# Side-chain swaps in a minibinder for a lipase chaperone

The target was a lipase chaperone from Burkholderiaceae, possibly a single domain of it: MAVTENHELIVNSALLDLINFFLLGQQDGDRADQLKAYLKANLPSPANSEAVRIVGRYQAYMKAHDDLLAAQNLGDATDASTVDIDRIAIWRQQRDRLRQSMLGAQVVQAWYQNDDAQLDQVIGEWRQRAEDDQASSSSAPESRYPVPHWLDKRDEEHHRRYMLEVLEKAVTSYDRLGREGRQRAE

The starting binder was: SLSISDVISKLMILLDRVESENPIKIFEEVDKLKKEKFSKDEKEIVLKLAKIVYQKLYRRAKKIINQ

Predicted structure:
Amino acid sequence: MAVTENHELIVNSALLDLINFFLLGQQDGDRADQLKAYLKANLPSPANSEAVRIVGRYQAYMKAHDDLLAAQNLGDATDASTVDIDRIAIWRQQRDRLRQSMLGAQVVQAWYQNDDAQLDQVIGEWRQRAEDDQASSSSAPESRYPVPHWLDKRDEEHHRRYMLEVLEKAVTSYDRLGREGRQRAE
Amino acid sequence: SLSISDVISKLMILLDRVESENPIKIFEEVDKLKKEKFSKDEKEIVLKLAKIVYQKLYRRAKKIINQ
Repeated sequence: MAVTENHELIVNSALLDLINFFLLGQQDGDRADQLKAYLKANLPSPANSEAVRIVGRYQAYMKAHDDLLAAQNLGDATDASTVDIDRIAIWRQQRDRLRQSMLGAQVVQAWYQNDDAQLDQVIGEWRQRAEDDQASSSSAPESRYPVPHWLDKRDEEHHRRYMLEVLEKAVTSYDRLGREGRQRAE
Repeated sequence: SLSISDVISKLMILLDRVESENPIKIFEEVDKLKKEKFSKDEKEIVLKLAKIVYQKLYRRAKKIINQ
């Protein structure tokens, strides 16, 4: 966590990484309280208060985003018989509004700048292909765009095993650091 | 079975949550979605989206391991 020479919080991705480390994808009140206590113990004033405030706003944002997904019928994808790309576009627009209103421009820029470029490219390619198929019987050249190297089945199995090993190490690191953090706070 | 639109929607939601959810849970959901049967063109879109999710998971895991 970085601070200025005046002990003001430098808002960057490090805070988001720390939030995700403590929460591990769960919004447990005890984990959030542990994170806030950690921030108070490890950051000078006023950065500690700034960081604690951002944690609170992020928790509220996560709740509001879950409500948005439910309102768009995207929370349970097994019941997504009517989901289409236009509804996803609406969800993304509303998600971006929530981020701005609840987290503010500084946090949004630090955490989410340029996140969607690859996604937008892939979705645009999919929409263009669907339009081309409707307009004509043309055989789109299958070799016009690079096929990712991990599409090979042998390479895919290797990458799958490697990814799982890396993720298991990361989860083990979460569990160890969480125990060490609780022991220090006792 | 899931339609191509359903799989794309699920992958986009997983991508949005890749930084905050349990990374093994995200990986396992992407792995399930990749196994749905599609045409060659549809499978390529699914695999491109899955690659984006895996890349973010890998970056996240490396940050955690190196802390």

Nothing here was measured in an experiment; the structures and the effects on binding are all computational predictions.

1. Glutamate in place of the binder's Asp41 likely left complex formation unaffected. The aspartate, in helix 3, had a backbone hydrogen bond with the target's Arg129 but sat near the negative charge of its Glu142. Glutamate lost that bond and ended up beside another acidic target residue, Asp133, trading one like-charged neighbor for another. The starting binder remained the best design so far.

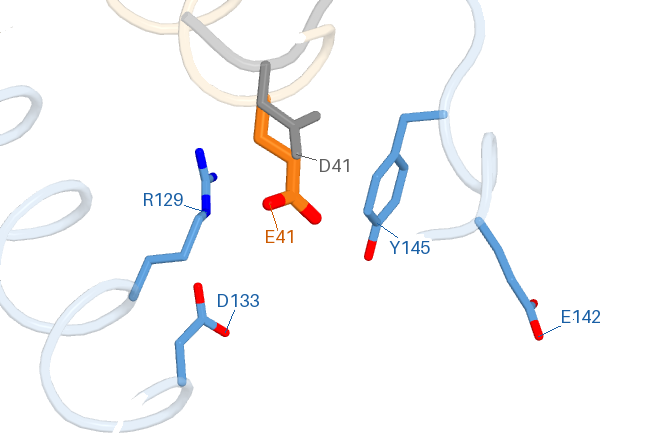
Glutamate (orange) in place of the binder's Asp41 (gray), with target residues including Arg129, Asp133 and Glu142 in blue. Only one of the repeated predictions is pictured each time, with dashes for its possible hydrogen bonds; only those that persist from model to model count as bonds in the text.

2. Arginine in place of Lys10, together with aspartate in place of Glu19, left the predicted interaction with the target about the same. Both helix 1 swaps preserved charge. Arginine still rested against the target's Ala77 and added a hydrogen bond to its backbone, while aspartate lost the backbone hydrogen bond that Glu19 had made with the target's Asn20. Gain and loss may have canceled, and neither swap was kept.

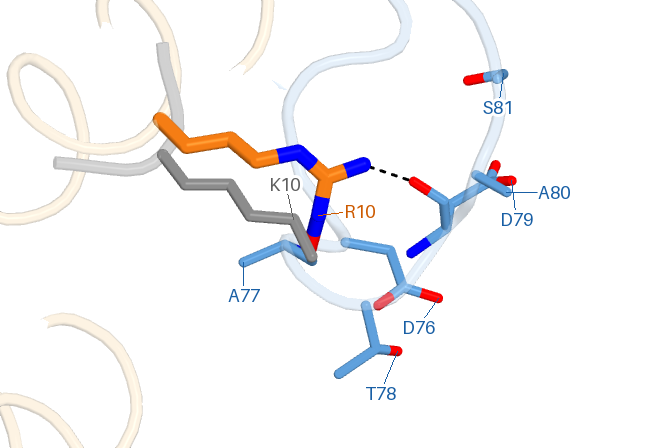
Arginine in place of the binder's Lys10, with the target's Asp76 through Ser81.

3. Introduced into the binder, glutamate in place of Tyr54 gave a greatly improved predicted affinity. The tyrosine, in helix 3, had leaned against the target's Trp150. Glutamate instead formed a hydrogen bond with the target's His159. A carboxylate is a good partner for a histidine ring that can donate a hydrogen bond, which may explain the gain. This variant became the best design so far.

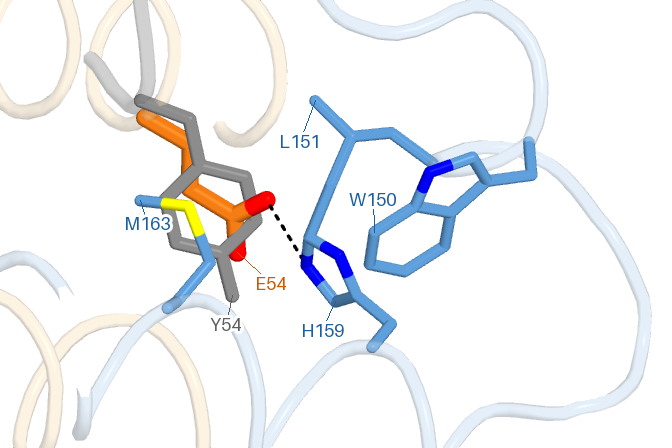
Glutamate in place of the binder's Tyr54, with the target's Trp150, Leu151, His159 and Met163.

4. According to the prediction, threonine in place of Ser5 and glutamine in place of Phe27 made the binder far worse at holding the target. Ser5, in helix 1, had only grazed the target's Val83, whereas Phe27, in helix 2, had nestled among its Arg160, Met163, Leu164 and Leu167. The variant could not be placed reliably on the target, so its contacts are unknown. Putting a polar amide on that largely greasy patch is the likelier culprit, though the swaps were not separated. Both were dropped.

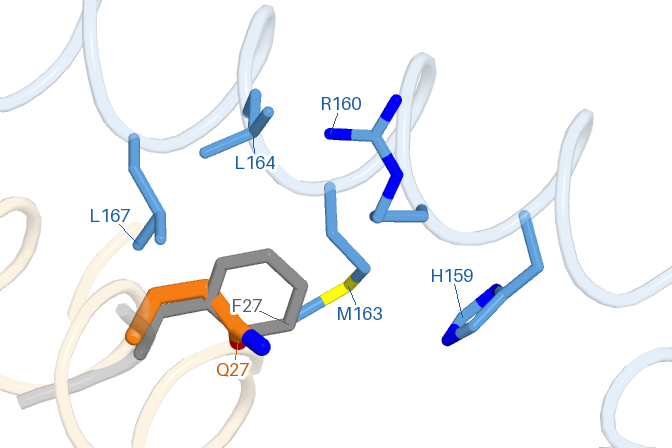
Glutamine in place of the binder's Phe27, with the target's Arg160, Met163, Leu164 and Leu167.

5. Isoleucine in place of Ser9 and leucine in place of the binder's Tyr58 likely favored complex formation. In helix 1, the small serine had hardly reached the target, but isoleucine settled against its Ile88 and Trp91. In helix 3, leucine gave up a hydrogen bond to the target's Tyr162 while still touching that residue, Met163 and Val166. Added nonpolar contact is a plausible reason, but the credit belongs to the pair. Both swaps joined Glu54 in the best design so far.

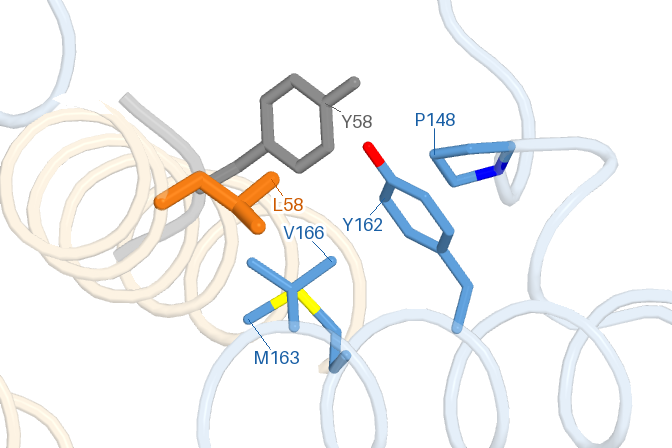
Leucine in place of the binder's Tyr58, with the target's Tyr162, Met163 and Val166.

6. The thing to know about serine in place of Phe27 and methionine in place of Gln67 is that together they weakened the predicted interaction. Serine only brushed the target's Met163 and Leu167, part of the patch the phenyl ring had covered. Methionine, at the binder's tail, lay against the target's Phe21 just as glutamine had. That suggests the missing ring was the cost. Neither swap was carried forward.

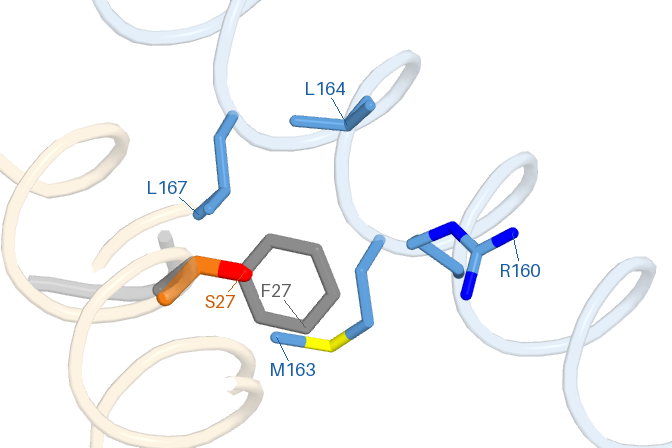
Serine in place of the binder's Phe27, with the target's Arg160, Met163, Leu164 and Leu167.

7. With leucine in place of Ile13 and tyrosine in place of Lys56, the binder's computed affinity was severely compromised. Ile13, in helix 1, had fitted against the target's Leu69 and Trp91; leucine, the same size but differently branched, merely skimmed its Leu74. In helix 3, the uncharged tyrosine could not replace lysine's salt bridge to the target's Asp115. Either loss could have mattered, and the variant was set aside.

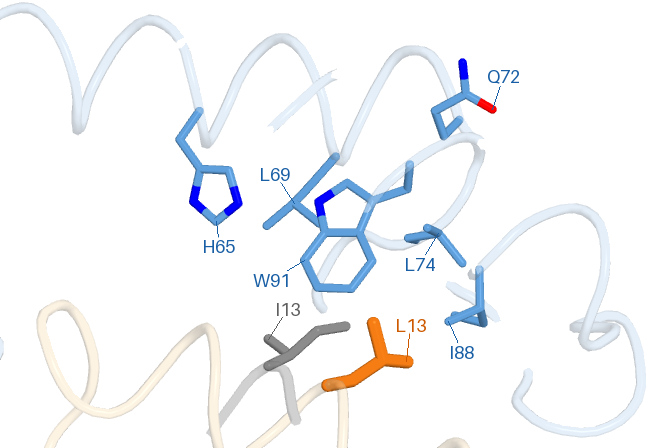
Leucine in place of the binder's Ile13, with the target's Leu69, Leu74 and Trp91.

8. Serine in place of Leu58 and valine in place of Ile64 were predicted to make the binder worse at holding the target. Both sit in helix 3. Serine kept contact with the target's Met163 but lost Tyr162 and Val166. Valine stayed on the target's Tyr174, exchanging Ala170 for Phe21 and Ser173. The smaller side chains probably buried less nonpolar surface, and the best design so far stood.

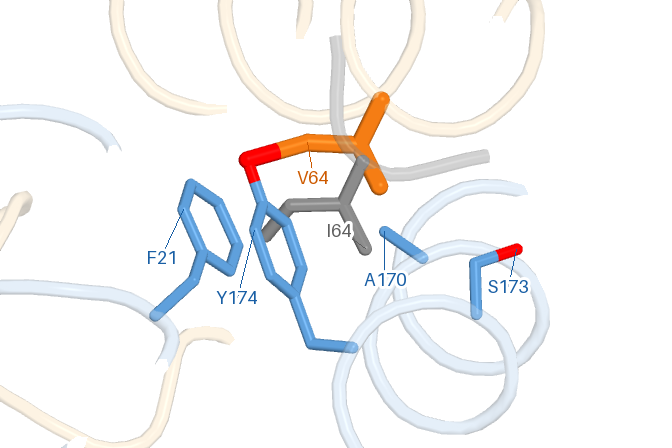
Valine in place of the binder's Ile64, with the target's Phe21, Ala170, Ser173 and Tyr174.

9. Tryptophan in place of Ile8 and threonine in place of Ile65 likely disfavored complex formation. In helix 1, tryptophan retained the target's Val83 and Ile88 and also reached Ile85, Val122, Ile123 and Trp126. In helix 3, threonine met the target's Lys169 and Ala170 as isoleucine had. These contacts do not explain the decline, although some packing was lost elsewhere, including that of the binder's Lys48 on the target's Val122. Both swaps were discarded.

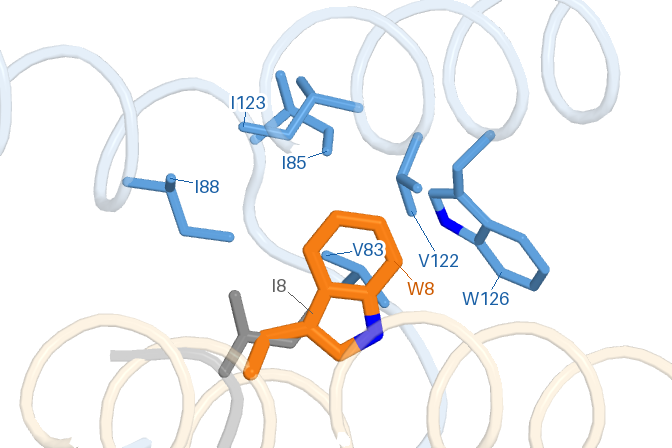
Tryptophan in place of the binder's Ile8, with the target's Val83, Ile88, Val122 and Trp126.

10. Leucine in place of Ile9 and phenylalanine in place of Leu15 left the modelled interaction essentially alone. Of these helix 1 residues, leucine held on to the target's Trp91 but let go of Ile88, while phenylalanine added the target's Gln118 to existing contacts with Asp115 and Leu119. Both positions stayed hydrophobic, which may be why the pair was tolerated. The binder kept Ile9 and Leu15.

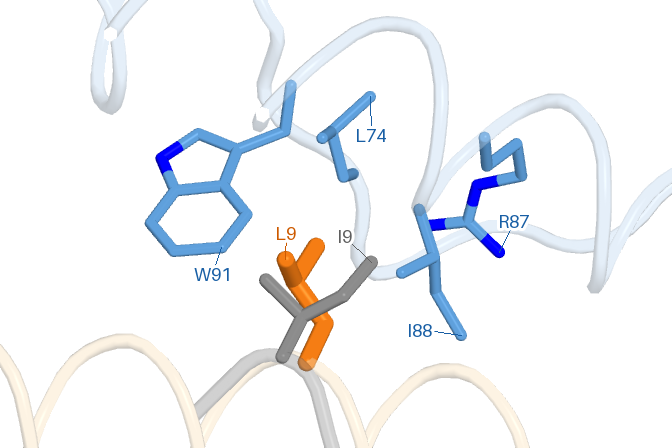
Leucine in place of the binder's Ile9, with the target's Leu74, Arg87, Ile88 and Trp91.

11. Introduced into helix 2, glutamate in place of Asp31 gave a predicted affinity that was conserved. The aspartate made only glancing contact with the target's Arg160, and so did glutamate, despite carrying the same charge on a longer arm. The best design so far did not change.

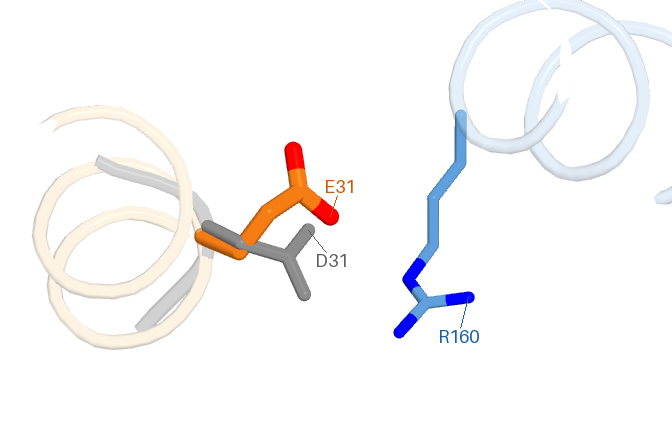
Glutamate in place of the binder's Asp31, with the target's Arg160.

12. According to the prediction, valine in place of Ile52 made the binder no better or worse at holding the target. Either side chain rested against the target's Gln118 from helix 3, so isoleucine's extra carbon apparently contributed little. Ile52 stayed.

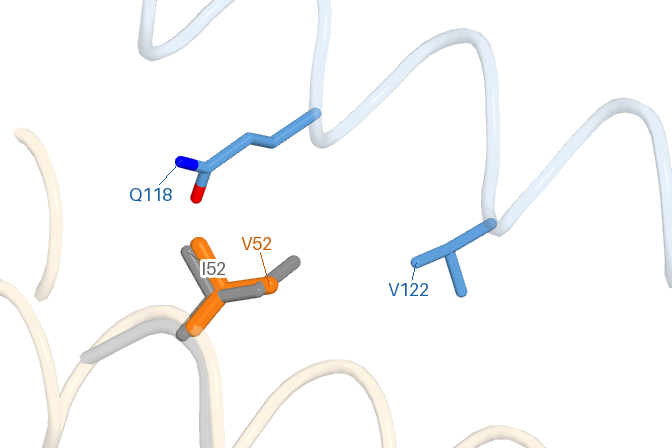
Valine in place of the binder's Ile52, with the target's Gln118 and Val122.

13. Tyrosine in place of Glu54, a return to the starting residue, was predicted to strongly disfavor complex formation. Like glutamate, tyrosine lay against the target's His159 and Met163, but it made no hydrogen bond to the histidine. A salt bridge regained between the binder's Lys34 and the target's Glu156 did not make up the difference. This single swap mirrored variant 3, supporting the idea that the polar pairing mattered more than packing alone. Glu54 was retained.

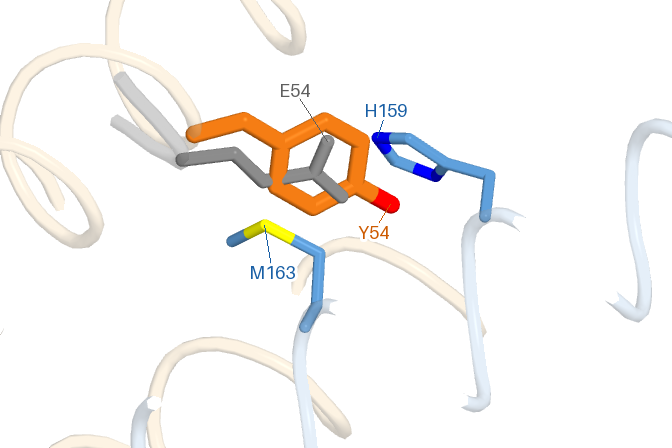
Tyrosine in place of the binder's Glu54, with the target's His159 and Met163.

14. The thing to know about proline in place of Phe27 and isoleucine in place of Glu54 is that the pair sharply weakened the computed interaction. Proline touched the target's Met163 and Leu167 but lost Arg160 and Leu164, and it also tends to disrupt helices. Isoleucine kept the target's Met163 but had no side-chain group to bond with His159. The blame cannot be divided between them, and neither was kept.

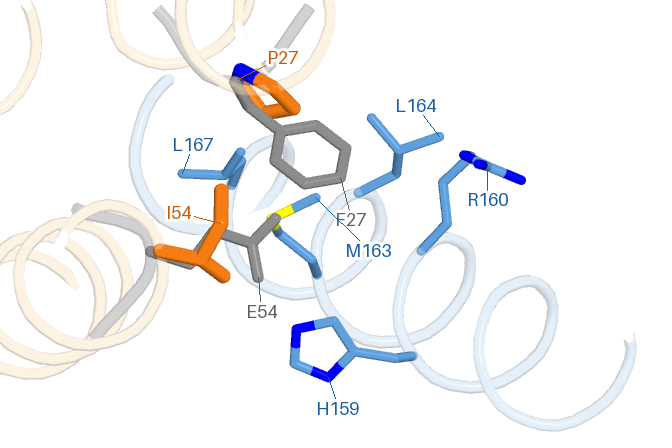
Proline and isoleucine in place of the binder's Phe27 and Glu54, with the target's His159, Arg160, Met163, Leu164 and Leu167.

15. Introduced together, tyrosine in place of Ser20 and isoleucine in place of Arg60 gave an improved predicted affinity. Serine, in the loop after helix 1, had scarcely met the target. Tyrosine reached its Gln27 and Met62, and a hydrogen bond linked the two backbones at the target's Gly25. In helix 3, isoleucine stayed against the target's Asn20 but gave up arginine's hydrogen bond to Tyr174. The binder's Glu19 also gained hydrogen bonds to the target's Tyr58 and Tyr112. A better-seated loop could explain the gain, though neither swap was tried alone. Both were kept.

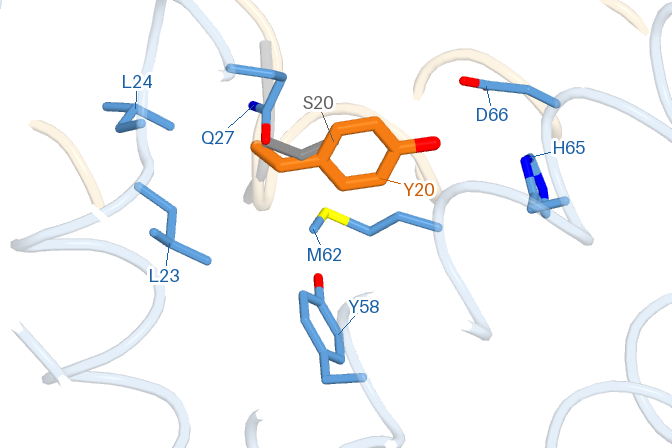
Tyrosine in place of the binder's Ser20, with the target's Leu24, Gln27, Tyr58 and Met62.

Variant 15 was the best overall, carrying Ile9, Tyr20, Glu54, Leu58 and Ile60, and was predicted to bind far better than the start. Its sequence was: SLSISDVIIKLMILLDRVEYENPIKIFEEVDKLKKEKFSKDEKEIVLKLAKIVEQKLLRIAKKIINQ

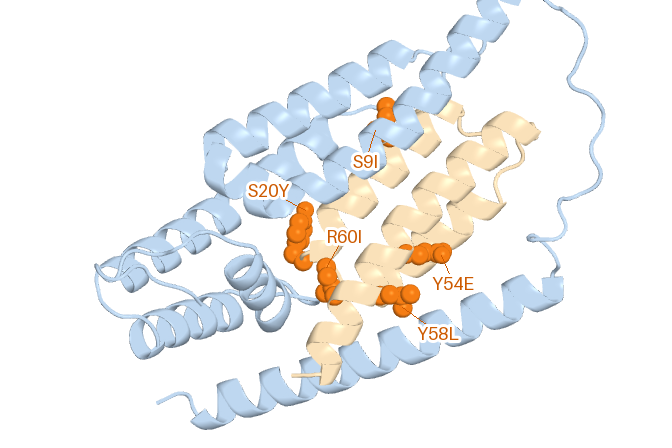
The final complex, with the target in pale blue, the binder in pale orange and the side chains that differ from the start as orange spheres.

For this target, the predictions most clearly favor glutamate at binder position 54, hydrogen bonded to the target's His159. They also favor phenylalanine at 27 and leucine at 58, covering the nonpolar face of the same target helix around Met163. In binder helix 1, they favor hydrophobic side chains at 8, 9, 12 and 13, facing the region around the target's Ile88 and Trp91. Tyrosine at 20 was favored in company with isoleucine at 60. Charged partners complete the modelled interface: the binder's Asp16 pairs with the target's Arg95 and Arg99, and the binder's Lys56 with the target's Asp115.

The predictions argue most directly against tyrosine at binder position 54. The other warnings come from paired swaps and are less certain: glutamine, serine or proline at 27, isoleucine at 54, smaller side chains at 58 and 64, leucine at 13 with tyrosine at 56, and tryptophan at 8 with threonine at 65. A side chain that suited its target neighbors seemed to count for more than one that simply touched more of them.